Shaping a Nanobody Against a Bacterial Nucleotidyltransferase Domain-Containing Protein

A site that mixes hydrocarbon with charge poses a chemical problem: a binder must cover the nonpolar groups without leaving the polar ones stripped of water and unpaired. The site considered here, on a bacterial nucleotidyltransferase domain-containing protein, presented leucine, alanine, valine and phenylalanine alongside aspartate, threonine and serine. No experiments were used, and all structures and binding effects are computational predictions.

Target sequence: MALEAPIDIDPRDWADVLRILREQMPGLEVWAFGSHARRAAKPYSDLDLALRTRQPLTLAQLASITDAFETSDLSIRVDVVDWAATSEAFRRIIERDRVVVQAAA

Starting nanobody: QVQLQESGGGLVQAGGSLRLTCALSERTFSLYPMGWFRQPPGKEREFVASLEVVDGTTHYTDSVKGRFTISRDNAENTLYLQMNSLKTEDTAVYYCAAVRFSEYFPGRFTIYWGQGTQVTVSS

Structure prediction before any mutation:
């Protein structure tokens, strides 16, 4: 478990992201991609996360993780991608810049 | 944008029935996984039931199985929740939810929530 974030993010926000991912998606590999993963985020850039699911998430799971991020004290918005539900083309885009932020357990 | 409007809530005696209705503003209803959530007084919003788009599979939280039925009418662009054998613990604001996946970035999604409709079950 890293003491410092592997992406360009406020440490307080990073702690909340990790907590939410552990609670909502325990043991699931999660990647950051986009501007935060490239260390090119501007103020208020959304954090893009890919959930490395093997099966599409249920509506209950999608709603739960969205509520967790939206009701948190995060200073940034978090956009989530369901890997099992995405296309090969988008997967290649995500893989290009990806940074692992939660390792598979 | 997608707008959801719940209706059908009200006051009902325990053991009674209500049918909740959720109307979607967008005509592409068949593309949206949909479900019902509820927020009991002083508690967090919790899952009740969902309907998957592709195979029509339904899911229910344990406390409502056998009593509640989720269904939809694509011609009316409407989602329903039939609630039978109501209990006082079913008292909550009920919310309809829909998930819209991006056409350009599949797997990216947005959840749309309705305004909620109050269900009160008296003993």
């Amino acid at each position: 478990m890293a003491l410092e974030a592997p992406i360009d993010i406020d440490p307080r926000d990073w702690a909340d992201v990790l907590r939410i991912l552990r609670e909502q998606m325990p043991g699931l590999e999660v990647w950051a991609f986009g501007s935060h993963a490239r260390r090119a985020a501007k103020p208020y850039s959304d954090l893009d996360l890919a959930l490395r699911t093997r099966q599409p998430l249920t509506l209950a799971q999608l709603a739960s993780i969205t509520d967790a991020f939206e009701t948190s004290d995060l200073s940034i918005r978090v956009d989530v991608v369901d890997w099992a539900a995405t296309s090969e083309a988008f997967r290649r885009i995500i893989e290009r810049d990806r940074v692992v932020v939660q390792a598979a357990a | 944008q997608v707008q959801l409007q719940e209706s059908g809530g009200g006051l009902v005696q325990a053991g009674g029935s209500l049918r909740l209705t959720c109307a979607l503003s967008e005509r592409t209803f068949s593309l949206y996984p949909m479900g019902w959530f509820r927020q009991p007084p002083g508690k967090e919003r919790e899952f009740v039931a969902s309907l998957e788009v592709v195979d029509g599979t339904t899911h229910y939280t344990d406390s409502v199985k056998g009593r509640f039925t989720i269904s939809r009418d694509n011609a009316e662009n409407t989602l329903y929740l039939q609630m039978n054998s109501l209990k006082t613990e079913d008292t909550a604001v009920y919310y309809c939810a829909a998930v819209r996946f991006s056409e350009y970035f599949p797997g990216r999604f947005t959840i749309y929530w309705g305004q909620g409709t109050q269900v009160t079950v008296s003993s």

Residues are numbered sequentially along each chain, without an antibody numbering scheme. In the starting model, the nanobody's framework residues F37, F47 and W113 covered the target's helical L59, A60 and A63, while its R45 paired with target D67. The third binding loop, CDR3, spanned target L62, a strand carrying V80 to D82, and T86 and F90 beyond. Every substitution was made in the nanobody, and each variant was compared with the parent sequence, meaning the best design up to that point.

F105E, in CDR3, was predicted to improve binding. Both phenylalanine and glutamate packed against target F90, and the nanobody's R108 now reached that ring too. An aromatic partner was evidently unnecessary here, perhaps because glutamate's methylene groups can touch the ring while its charge stays in water. E105 entered the parent sequence.

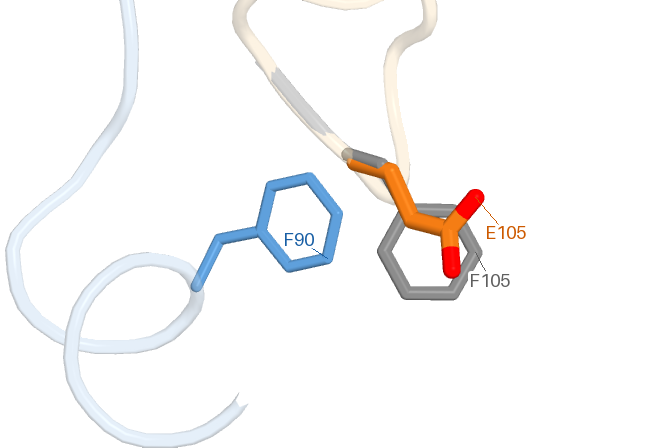
F105E beside target F90, with the old side chain gray, the new one orange and target residues blue. Here and below, any dashes link polar atoms that lie close in one sampled model; a bond that most other predictions lack is treated as absent in the text.

G107L was predicted to be severely deleterious. The CDR3 glycine had formed a backbone-to-backbone hydrogen bond with target D82, whereas the leucine variant could not be placed reliably on the target. Such a close approach of two backbones probably left little room for a side chain. Glycine stayed.

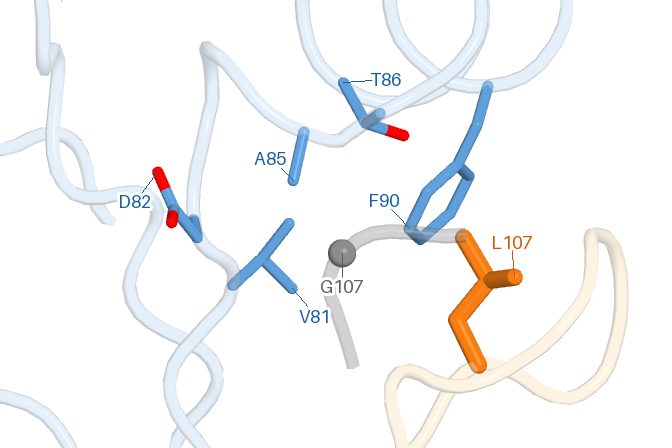
G107L superimposed on the parent's pose, with target V81, D82, A85, T86 and F90.

The neighboring substitution P106A was predicted to impair binding. Alanine preserved both the packing on target T86 and the backbone hydrogen bond to it, so the contacts did not explain the loss. Proline, which was retained, may have helped by stiffening the loop.

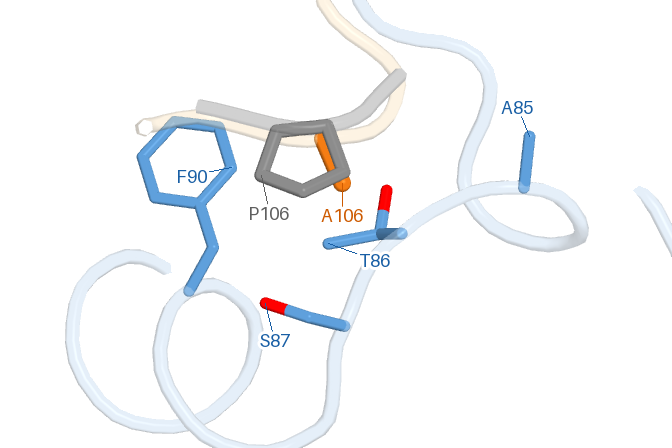
P106A near target A85, T86, S87 and F90.

For F109Y in CDR3, the predicted effect was neutral. Tyrosine kept the ring's contacts with target L62 and V80 and added hydrogen bonds to T66 and the L62 backbone. These bonds may only have repaid the cost of removing water from the hydroxyl group. The parent sequence kept phenylalanine.

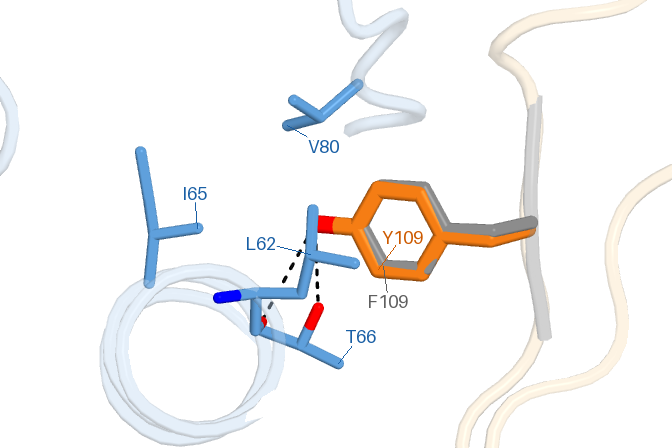
F109Y among target L62, I65, T66 and V80.

In CDR2, E52I was predicted to be beneficial and was carried forward. Neither residue touched the target consistently. Elsewhere, nanobody P106 gained contact with target S87, and nanobody V99 lost contact with target L59. The benefit was presumably indirect, possibly from removing a negative charge near an acidic target.

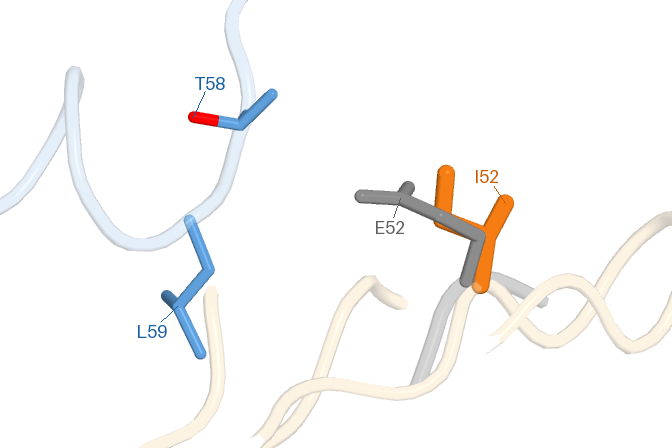
E52I with target T58 and L59.

G107I was predicted to be harmful. Isoleucine only grazed target V80, V81 and A85, and the backbone bond to D82 disappeared. Nanobody P106 shifted from target T86 and S87 to F90, while nanobody E105 formed hydrogen bonds to S87. As with leucine, added bulk seemed to disturb the loop's fit, and the variant was set aside.

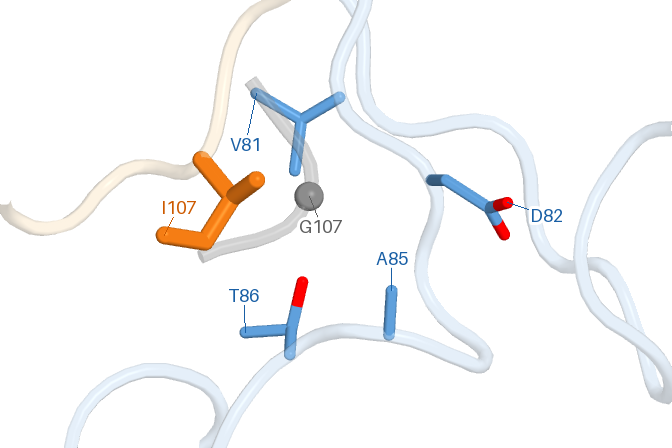
G107I beside target V81, D82, A85 and T86.

Together, G35Y in CDR1 and E105G in CDR3 were predicted to impair binding greatly. G35 had lightly touched target L59 and E105 had rested on target F90, but the variant yielded no dependable model of the complex. Tyrosine may have crowded the helix, or glycine may have loosened CDR3; the two effects could not be separated. Neither substitution was kept.

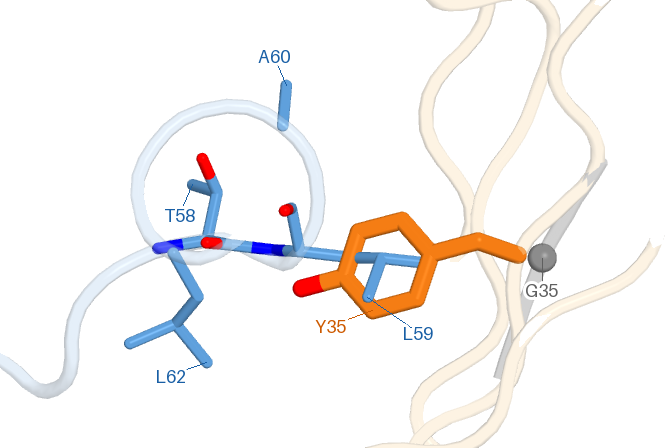
G35Y overlaid on the parent's pose, with target T58, L59, A60 and L62.

P33Y, in CDR1, was predicted to be helpful. Proline had made no lasting contact, but tyrosine packed against target L57, T58, L59 and L62 and formed a hydrogen bond to the L57 backbone. A long ring with a polar tip apparently suited this spot, where leucine side chains lay beside an accessible backbone. This variant became the parent sequence.

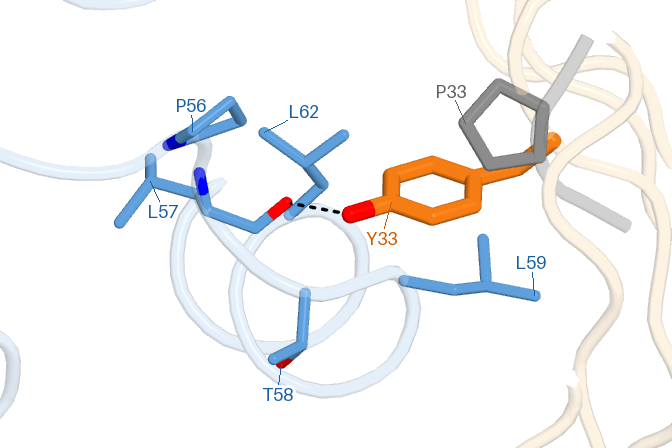
P33Y with target P56, L57, T58, L59 and L62.

The CDR2 substitution T57S was predicted to be harmless. Neither side chain engaged the target, so losing a methyl group probably mattered little, although nanobody F37 picked up a contact with target A60. Threonine remained.

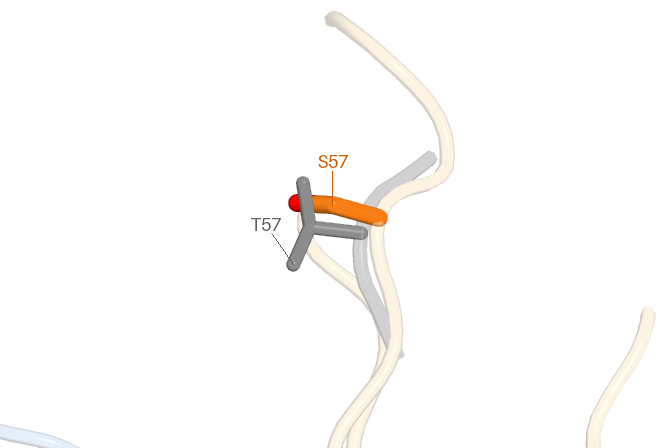
T57S, with no target residue near enough to be drawn.

Combining R108H and F109L in CDR3 was predicted to be highly deleterious. R108 had formed a salt bridge with target D48 and lain against V81 and F90, while F109 had covered target L62 and V80. The variant had no reliable bound arrangement and was dropped. Histidine is shorter than arginine and mostly uncharged, and leucine is smaller than phenylalanine, so either or both could have been responsible.

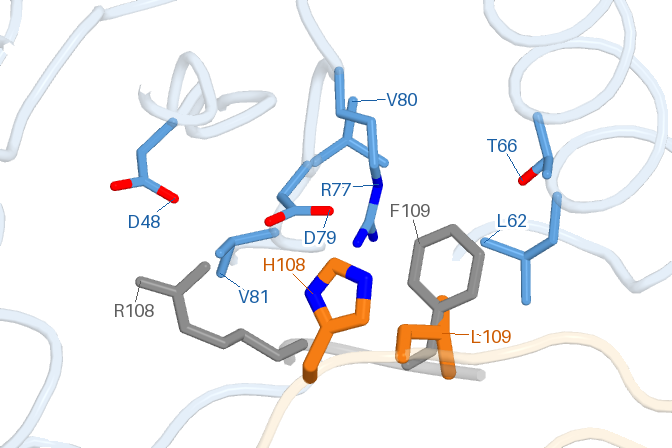
R108H and F109L placed on the parent's pose, with target D48, L62, T66, R77, D79, V80 and V81.

Y33Q was predicted to impair binding. Glutamine still touched target T58 and L59 and formed a hydrogen bond to the L59 backbone, but it gave up tyrosine's contacts with L57 and L62. Nanobody V99 regained target L59. A flexible amide seemed a poor replacement for a broad ring, so tyrosine stayed.

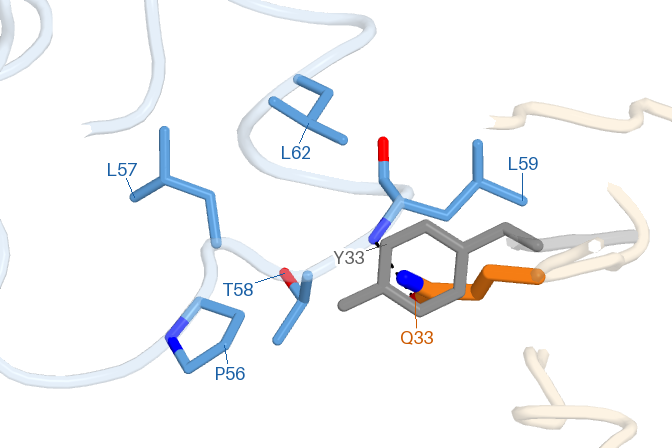
Y33Q near target P56, L57, T58, L59 and L62.

Y33N with S50D, in CDR2, was predicted to be very harmful. Asparagine lost all of tyrosine's steady contacts, while aspartate, like serine before it, lay against target L59. New contacts from nanobody F37 to target A60 and from nanobody V99 to target L59 did not compensate. Both the missing ring and a charge pressed against leucine were plausible causes, and the pair was discarded.

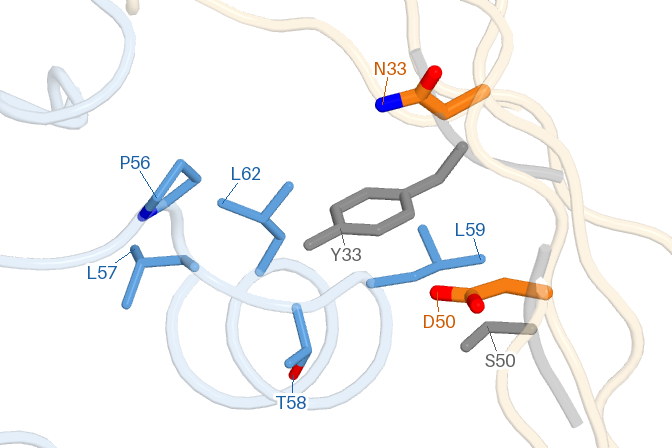
Y33N and S50D with target P56, L57, T58, L59 and L62.

Y32F, in CDR1, was predicted to be neutral. Removing the hydroxyl group ended a contact with target P56, while nanobody F37 touched target A60 and nanobody R45 recovered its salt bridge with target D67. The P56 contact appeared dispensable, but the parent sequence was left unchanged.

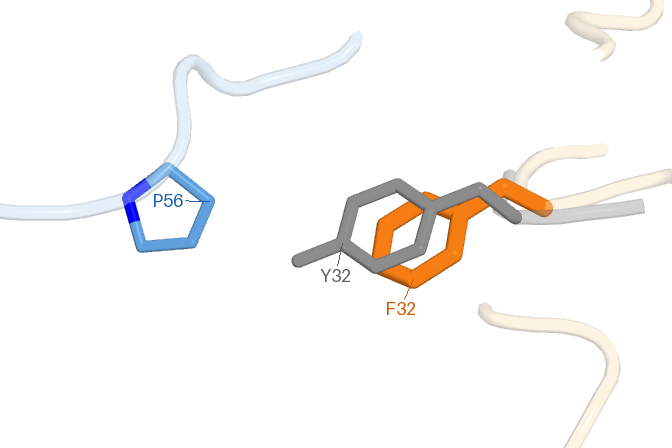
Y32F beside target P56.

The pair Y32K and F101Y was predicted to improve binding. Lysine also lost the contact with target P56. In CDR3, F101 had by then come to rest on target A85, and tyrosine kept that packing while adding a hydrogen bond to target D82. A hydroxyl group is a good partner for a carboxylate, and lysine might have complemented the target's acidity from a distance, but neither substitution was tested alone. Both were adopted.

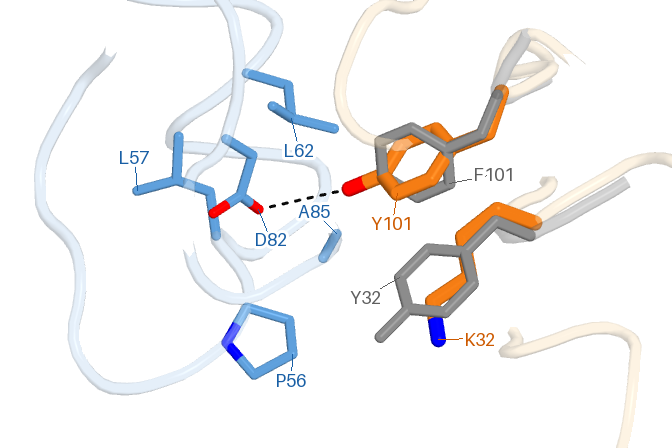
F101Y and Y32K with target P56, L57, L62, D82 and A85.

F29S was predicted to leave binding essentially unchanged. This CDR1 position made no steady target contact with either residue, which probably explained its tolerance. Phenylalanine was kept.

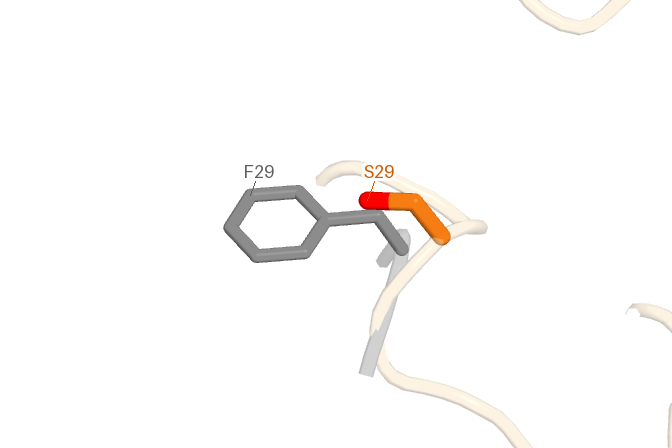
F29S, with no target residue close enough to be shown.

I111N, in CDR3, was predicted to be strongly deleterious. Isoleucine had packed on target L62 and A63. Asparagine exchanged those contacts for a hydrogen bond to target T66, and nanobody R108 gained a salt bridge with target D79. The new polar interactions apparently could not replace nonpolar coverage of the helix, and isoleucine was retained.

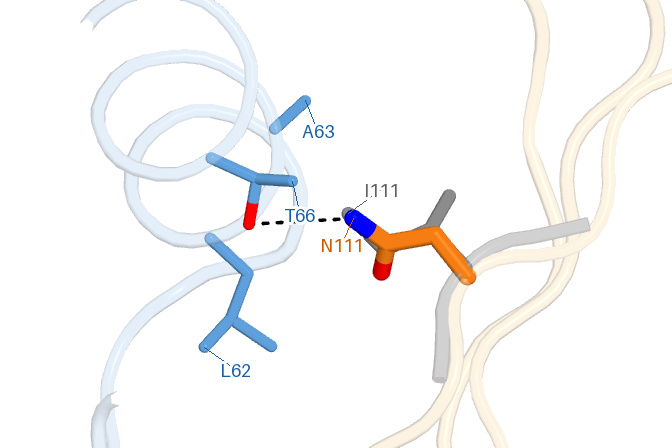
I111N near target L62, A63 and T66.

The best design overall carried Y32K, P33Y, E52I, F101Y and F105E. It was predicted to bind far better than the starting nanobody, and its interface was modeled with confidence.

Final nanobody: QVQLQESGGGLVQAGGSLRLTCALSERTFSLKYMGWFRQPPGKEREFVASLIVVDGTTHYTDSVKGRFTISRDNAENTLYLQMNSLKTEDTAVYYCAAVRYSEYEPGRFTIYWGQGTQVTVSS

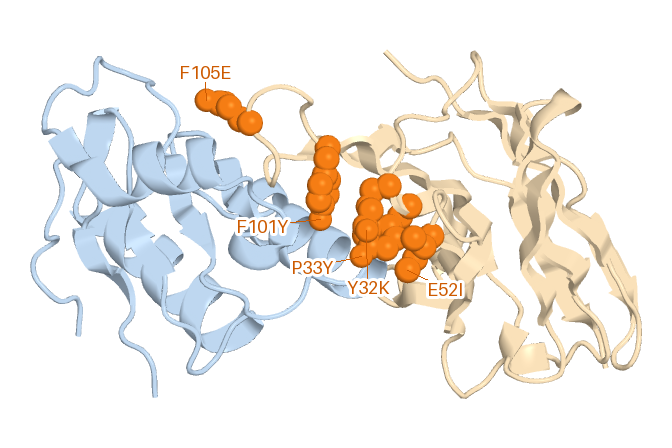
The final complex, with the target pale blue, the nanobody pale orange and the side chains that differ from the start as orange spheres.

The predictions favored nonpolar coverage of the target's L59, A60, L62 and A63, supplied by nanobody F37, F47, V99, I111 and W113, although only I111 among these was varied. They also favored an aromatic ring at nanobody position 109, over target L62 and V80, and tyrosine at position 33, reaching both the leucines and the L57 backbone. In CDR3, proline was preferred at 106, and glycine at 107 for its backbone bond to target D82. Around this core, the favored design paired nanobody R108 with target D48, R45 with D67 and Y101 with D82, and it preferred glutamate to phenylalanine at 105 and isoleucine to glutamate at 52.

The predictions argued against bulk at nanobody position 107 and against amides at 33 or 111. Tyrosine at 35, glycine at 105, aspartate at 50, histidine at 108 and leucine at 109 were suspect, but were seen only in pairs. Overall, added hydrogen bonds accompanied predicted gains only where nonpolar packing was preserved or extended.